Scientist: The target is Lom63, from Actinomycetes: MPPITLRELELLMRQYVWDGDWQSFEHAPDQPFDELGYDSLALLETHSRIKRDYGVLISEDDLERVHTPRALVDFINDHLGS

The starting minibinder is: MSRLSEREIKDEFREFFERTLETYRRYLRSLGDPHADDYLEAFLARFRAARAELQEEIRRLRRRAA

Predicted complex (target, then binder):
């Protein structure tokens, strides 16, 4: 299964925010999602989509480890094919 | 009853979602239900629909401010 890129994650997540509220990950990959305009609904929608599309489960216990775009991309790619 | 601003709509939606989600997760964890993922998907669908309705109100507010 091919790894997800930071750009692919951005395109996926921006569909779950209020119109125009998203911010790019390109220059802020280590910025927390809430500072980039992604609320808990957007995060939960994203996690559900990642489970469906990549087969990667992001549990409540994982949340503190995946709160930036880079951390989430790395988490997903580290768990592909589990 | 005064009309809510865009900021107020977003803030109230976020607060309502987070309160409801906290209660919902606590309840499901207490039951140990093997279908919790299906219930989570239904929960998200309801809030996704509610946000879509509020997004339309925000679009109206933005048009009036333009």
């Amino acid at each position: 299964m091919p790894p997800i890129t930071l750009r692919e994650l951005e395109l996926l997540m921006r569909q779950y925010v209020w119109d125009g509220d998203w911010q790019s990950f390109e220059h802020a990959p280590d910025q927390p999602f809430d500072e980039l305009g992604y609320d808990s609904l957007a995060l939960l929608e994203t996690h559900s989509r990642i489970k469906r599309d990549y087969g990667v489960l992001i549990s409540e216990d994982d949340l503190e480890r995946v709160h930036t775009p880079r951390a989430l991309v790395d988490f997903i790619n580290d768990h592909l094919g589990s | 009853m005064s009309r809510l601003s865009e900021r107020e709509i977003k803030d109230e939606f976020r607060e309502f979602f987070e309160r409801t989600l906290e209660t919902y997760r606590r309840y499901l964890r207490s039951l140990g239900d093997p279908h919790a993922d299906d219930y989570l998907e239904a929960f998200l669908a309801r809030f996704r629909a509610a946000r879509a309705e509020l997004q339309e109100e925000i679009r109206r507010l933005r048009r009036r401010a333009a």

Colleague: The structures and binding effects here are all model predictions, so experiments might show something different.

Scientist: Does F17V/E18L make the binder hold the target more tightly or more loosely?

Colleague: Far more loosely, in the prediction. On the binder's first helix, F17 covers target S40, L41 and L44, while the smaller valine reaches only L41. Leucine at 18 also touches L41 but cannot keep the glutamate's hydrogen bond to target S40. Salt bridges from binder R25 and R29 to target E60 disappear too. Either mutation could be responsible.

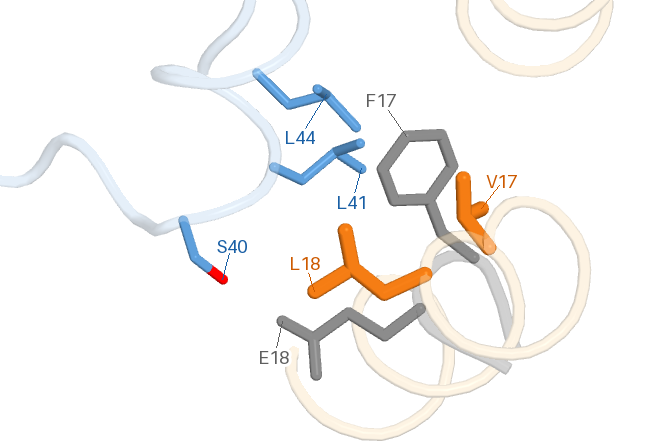
F17V/E18L near target S40, L41 and L44, with the old binder laid onto the new pose, old side chains gray, new ones orange and target residues blue. Here and below, any dashes link polar atoms that lie close in one sampled model; some don't hold up in repeat predictions, and the text doesn't count them.

Scientist: Is it correct that R51K/L54D outperforms the baseline, our best design so far?

Colleague: No, it is predicted to underperform badly, with no reliable placement on the target. On the second helix, R51 hydrogen-bonds to the backbone of target Y16 and lies against Y16, W18 and L41, while L54 rests on W18. Lysine keeps the positive charge, but aspartate puts a charge against an aromatic face, which may be costly.

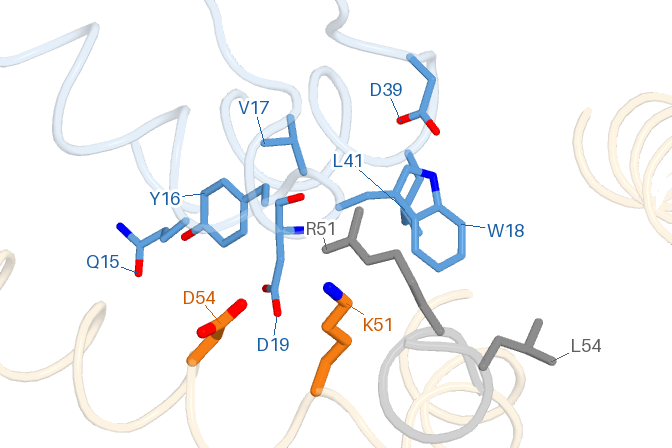
R51K/L54D laid onto the earlier pose, near target Y16, W18 and L41.

Scientist: Any binding benefit from E18Q/R51K?

Colleague: Neither benefit nor harm is predicted. Binder Q18 keeps the hydrogen bond to target S40. Binder K51 still bonds to the target's Y16 backbone and touches W18 and L41, though it no longer packs against Y16. Both substitutes seem to preserve the essential chemistry, and the baseline stays.

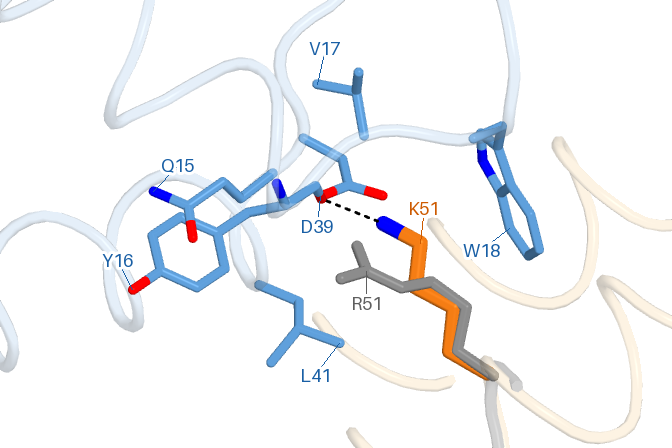
R51K beside target Y16, W18 and L41.

Scientist: Does R14E/R51K/L54D bind less well than the baseline?

Colleague: Yes, much less well by prediction, and its position is uncertain. Binder R14 has no steady target contact to lose, and changing it does not rescue the R51K/L54D pair, which still replaces a leucine on target W18 with an acid.

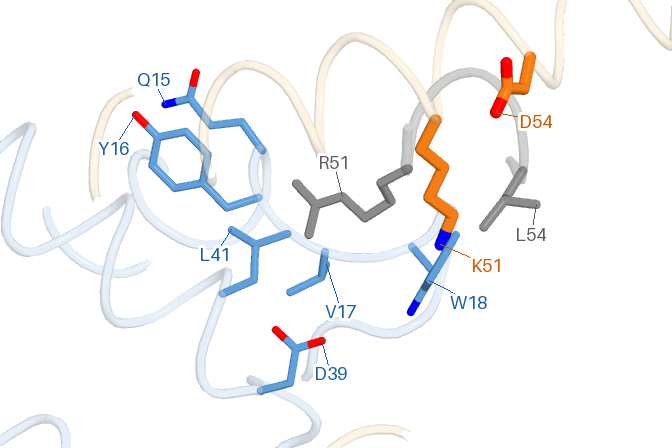
R51K/L54D overlaid on the earlier pose, by target Y16, W18 and L41.

Scientist: Is binding tighter or looser with E18Q/R51K/L54D?

Colleague: Much looser, as modelled, with no dependable pose. Since E18Q/R51K is neutral, this design isolates L54D as the harmful addition. The likely reason is that aspartate gives up nonpolar contact with target W18 and is expensive to shield from water.

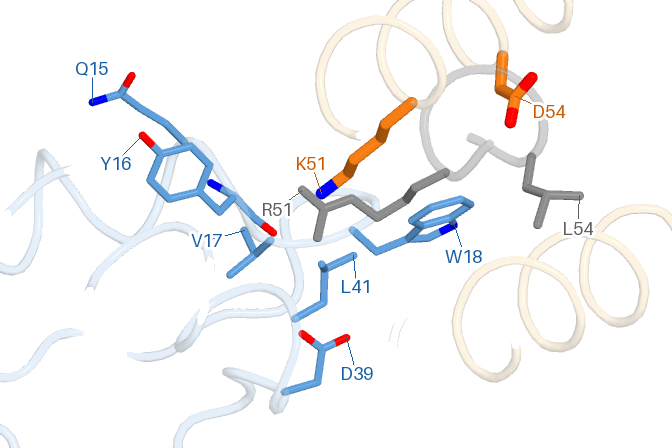
R51K/L54D near target Y16, W18 and L41.

Scientist: Would you say R14E/E18Q/T23E outperforms the baseline?

Colleague: Yes, it is predicted to bind better, and it becomes the baseline. Where binder R14 had no steady contact, E14 lies against target S40 and hydrogen-bonds to both its side chain and backbone, despite the like charge of target D39 nearby. Binder Q18 retains its bond to S40, and position 23 makes no steady contact before or after. E14 plausibly explains the gain, though no design isolates it.

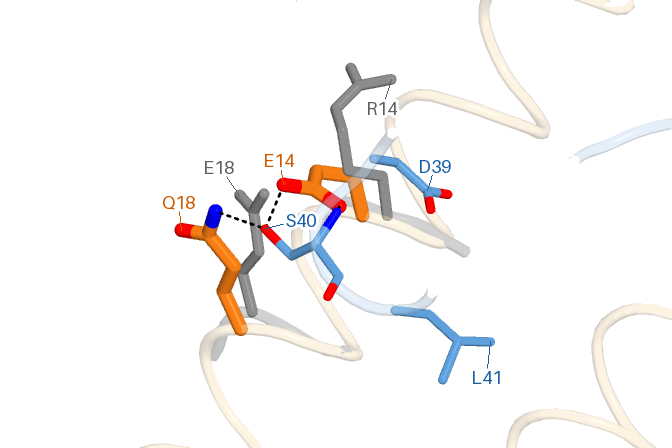
R14E/E18Q beside target D39, S40 and L41.

Scientist: Does binding gain anything from R3P/L54D?

Colleague: Nothing; it is a large predicted liability, and the complex is poorly defined. Binder R3 sits in a loop without steady target contact. Suspicion falls again on replacing the leucine that rests against target W18.

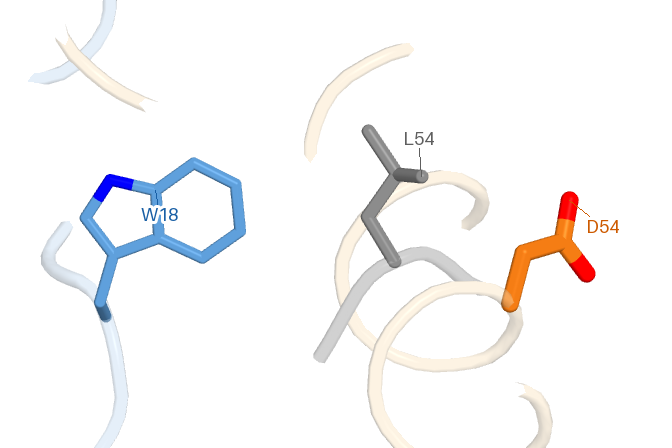
L54D placed on the earlier pose, next to target W18.

Scientist: Does K10R/R51A bind less well than the baseline?

Colleague: Yes, far less well in the model, which cannot place it reliably. Binder K10 lies on target W18 and pairs with D21, roles arginine could in principle fill. In this baseline, binder R51 bonds to the target's Y16 backbone, touches V17, W18 and L41, and forms a salt bridge with D39. Alanine has neither the reach nor the charge, making it the likelier cause.

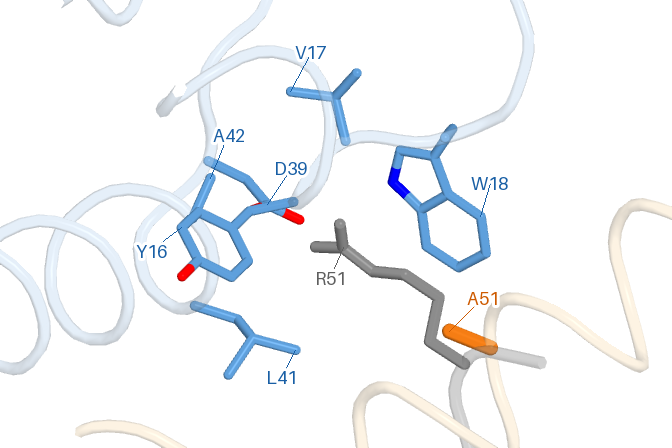
R51A set onto the earlier pose, among target Y16, V17, W18, D39 and L41.

Scientist: Which way does R48M/I58Y move binding?

Colleague: Toward much weaker predicted binding, with no trustworthy pose. Methionine cannot replace binder R48's salt bridge to target E45. Binder I58 sits against target W18, where a bulkier tyrosine may not fit. The two effects cannot be separated.

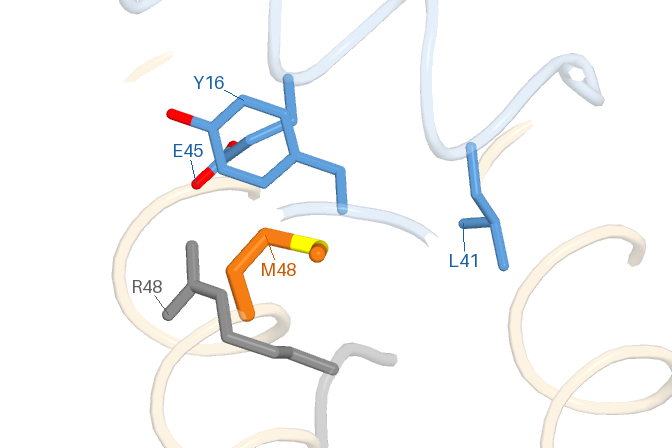
R48M near target Y16, L41 and E45.

Scientist: Is it fair to say F17Y/L21Y/R62E beats the baseline?

Colleague: No, it is computed to fall far behind, and its placement is unresolved. Binder F17 and L21 both meet target L44, and tyrosines add bulk and hydroxyls at that nonpolar patch. Binder R62 bonds to the target's D19 backbone and pairs with D21, which glutamate would tend to repel.

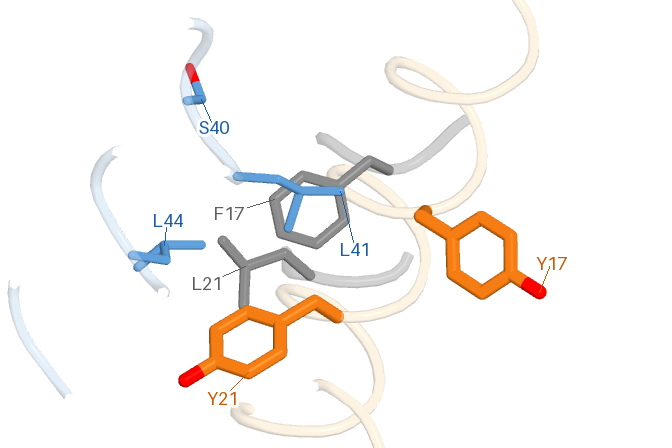
F17Y/L21Y near target S40, L41 and L44.

Scientist: Any benefit from F17E/R51Y?

Colleague: None. The predicted penalty is large, and no clear pose emerges. Glutamate brings a charge to where binder F17 covers target L41 and L44, while tyrosine at 51 forfeits the salt bridge to target D39. Both look poorly matched to their surroundings.

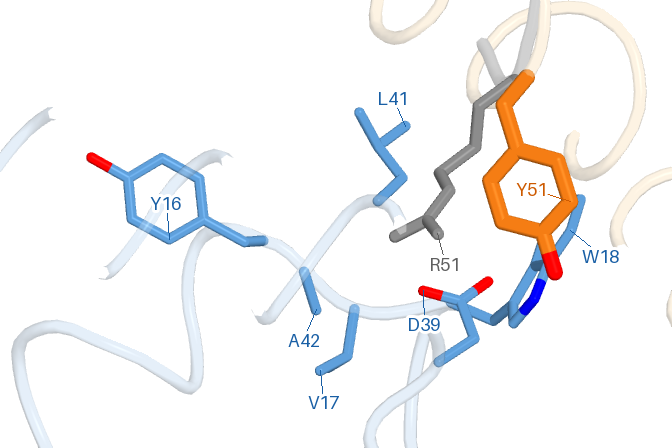
R51Y superimposed on the earlier pose, near target Y16, W18, D39 and L41.

Scientist: Is F17M/Q55E a weaker binder than the baseline?

Colleague: Yes, it is expected to be far weaker. Binder M17 touches target L41 but loses S40 and L44, as valine did. Binder E55 keeps glutamine's contact with target W18 and its bond to the D19 backbone, but stops packing against D19, a fellow acid. Binder E14 also stops packing on target S40. Reduced coverage and charge repulsion may both contribute.

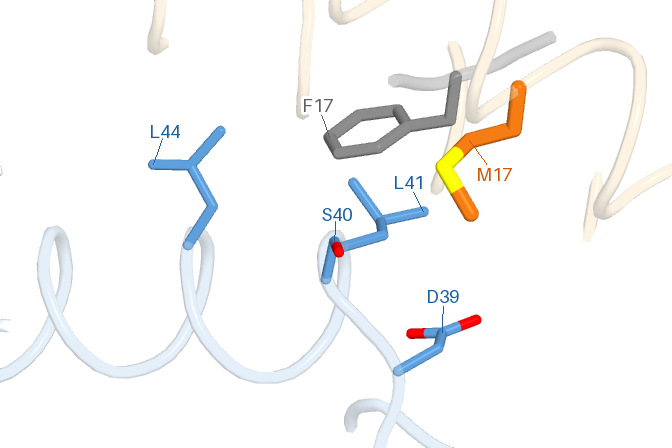
F17M beside target S40, L41 and L44.

Scientist: Does F13Q/L54I/R59E bind more tightly or more loosely?

Colleague: Far more loosely, the model suggests, without settling on a pose. Binder F13 spans target W18 and L41, a surface ill suited to polar glutamine. Isoleucine at 54 stays nonpolar but changes shape against W18, and R59E turns the partner of target D19 into a like charge. No single mutation can be blamed.

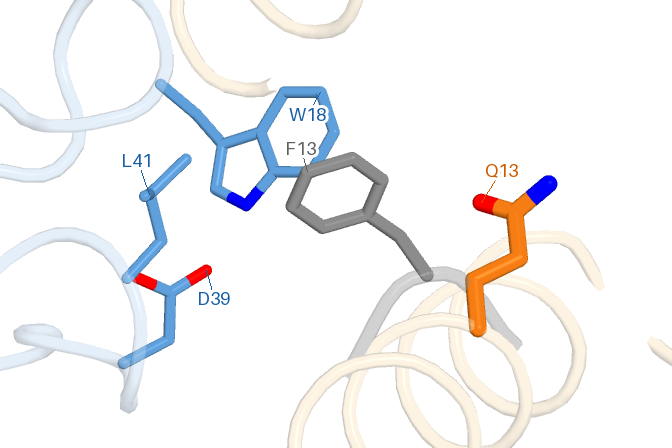
F13Q laid onto the earlier pose, near target W18, D39 and L41.

Scientist: Is it correct that F13M/E14K/L21E outperforms the baseline?

Colleague: No, predicted binding is much worse, and the arrangement is uncertain. Methionine removes the binder's ring from target W18 and L41. Lysine might suit nearby target D39, but it cannot accept hydrogen bonds from S40 as binder E14 can. Glutamate at 21 puts a charge where leucine meets target L44.

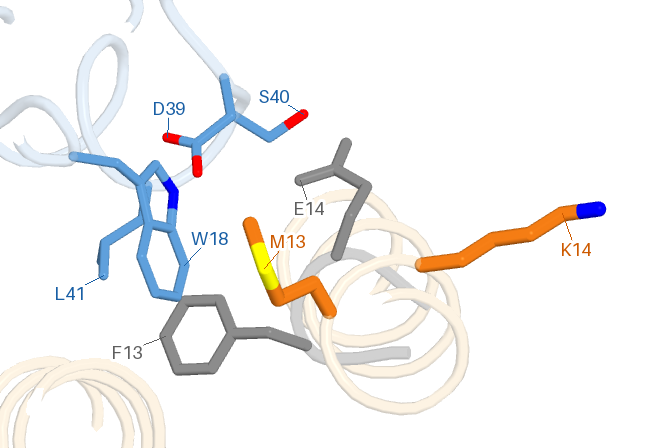
F13M/E14K near target W18, D39, S40 and L41.

Scientist: Is there a binding benefit from T20S/R51K?

Colleague: Yes, a predicted benefit, so both mutations join the baseline. Binder K51 keeps the bond to the target's Y16 backbone, the packing on W18 and L41, and the salt bridge to D39, but loses V17. Binder position 20 has no steady contact either way, and binder L21 leaves target L44. These contacts don't explain the gain, and R51K was neutral alongside E18Q, so neither mutation earns the credit alone.

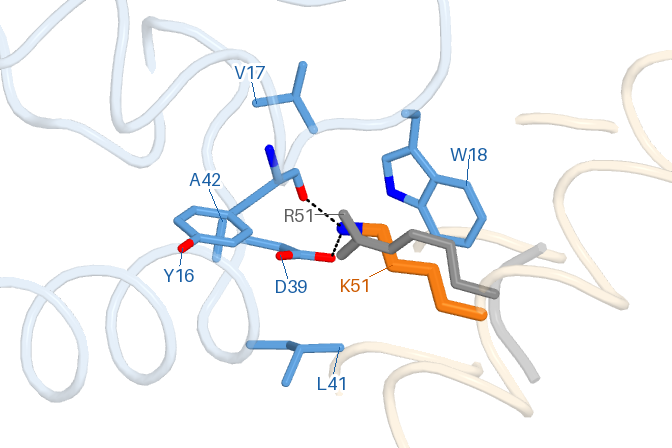
R51K among target Y16, V17, W18, D39 and L41.

Scientist: Does S5T/L40Y/F47G bind less well than the baseline?

Colleague: Yes, much less well, according to the prediction. Binder L40 packs against target L44, which the tyrosine only grazes. Glycine at 47 nearly abandons target L41 and may also loosen the binder's second helix. Loop position 5 has no steady contact in either form, so lost nonpolar packing is a plausible explanation.

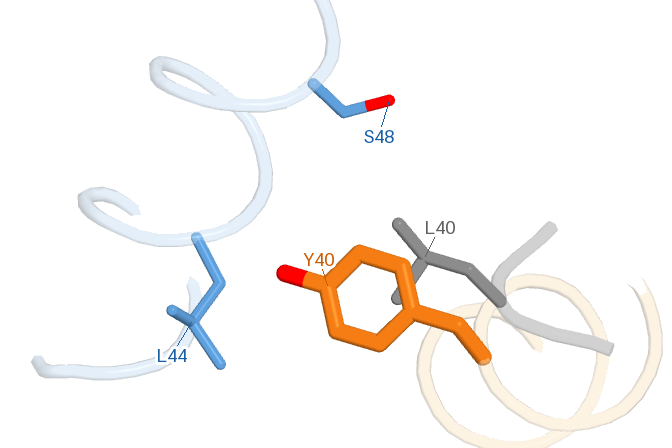
L40Y near target L44 and S48.

Scientist: Tighter or looser with K10Y/K51F?

Colleague: Far looser, as computed, with no convincing placement. Both binder lysines lay their carbon chains on target W18 while pairing with an acid, K10 with target D21 and K51 with D39. Aromatic rings might supply packing, but they cannot form those salt bridges.

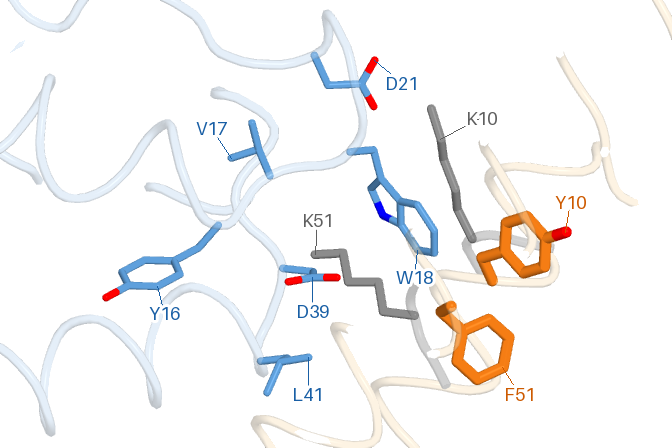
K10Y/K51F overlaid on the earlier pose, near target W18, D21 and D39.

Scientist: Would it be accurate to say E14Y/R25I/Q55Y outperforms the baseline?

Colleague: No, it is predicted to do far worse, and the pose is unreliable. The design replaces binder E14, which bonds to target S40, removes binder R25's salt bridge to target E60, and puts a large ring where binder Q55 bonds to the target's D19 backbone. Any of these could matter.

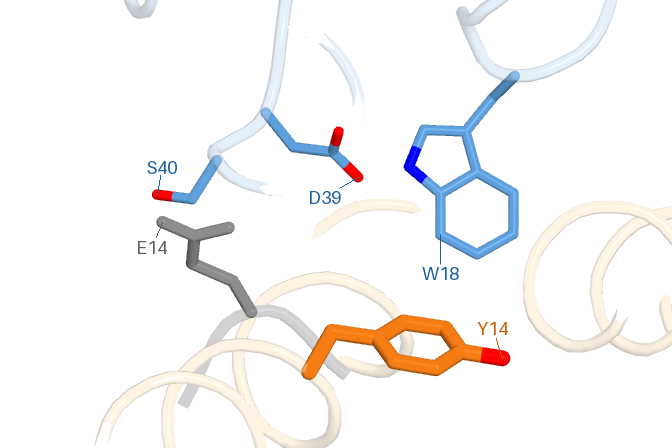
E14Y placed on the earlier pose, near target W18, D39 and S40.

Scientist: Which design is best overall?

Colleague: The one carrying R14E/E18Q/T20S/T23E/R51K, which is predicted to bind far better than the start, with a confidently modelled interface: MSRLSEREIKDEFEEFFQRSLEEYRRYLRSLGDPHADDYLEAFLARFRAAKAELQEEIRRLRRRAA

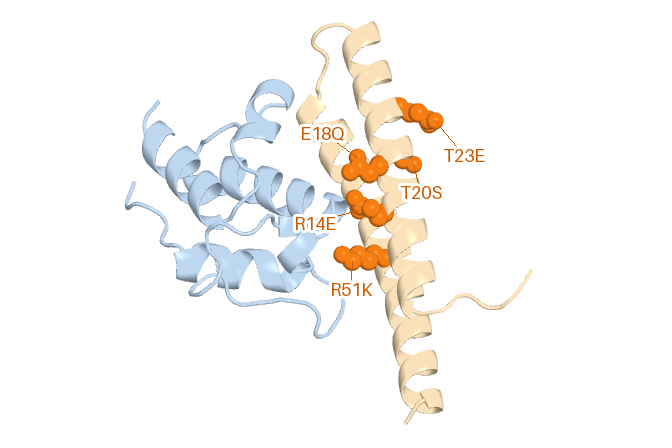
The whole final complex, with the target pale blue, the binder pale orange and side chains that differ from the start as orange spheres.

Scientist: What does this target want from a binder?

Colleague: The predictions favor nonpolar cover over target W18, L41 and L44. Binder F13, L54 and I58 meet W18; F13, F17 and F47 meet L41; and binder F17, L40, F43 and L44 meet the target's L44. Phenylalanine appears to suit position 17, since every design replacing it fares much worse, though always with other mutations present.

Around that patch, they favor hydrogen bonds from binder E14 and Q18 to target S40, and from binder Q55 and R62 to the target's D19 backbone. Binder position 51 seems to need a long, positive side chain, lysine or arginine, that can reach the target's Y16 backbone and D39. Binder K10, R48 and R59 pair with target D21, E45 and D19, binder R25 and R29 with target E60, and binder D37 with target K51.

The clearest thing to avoid is aspartate at binder position 54. With less certainty, because the mutations come in groups, the predictions also disfavor shrinking the phenylalanines, putting charges on the nonpolar patch, and removing or reversing the positive charges that face the target's acids.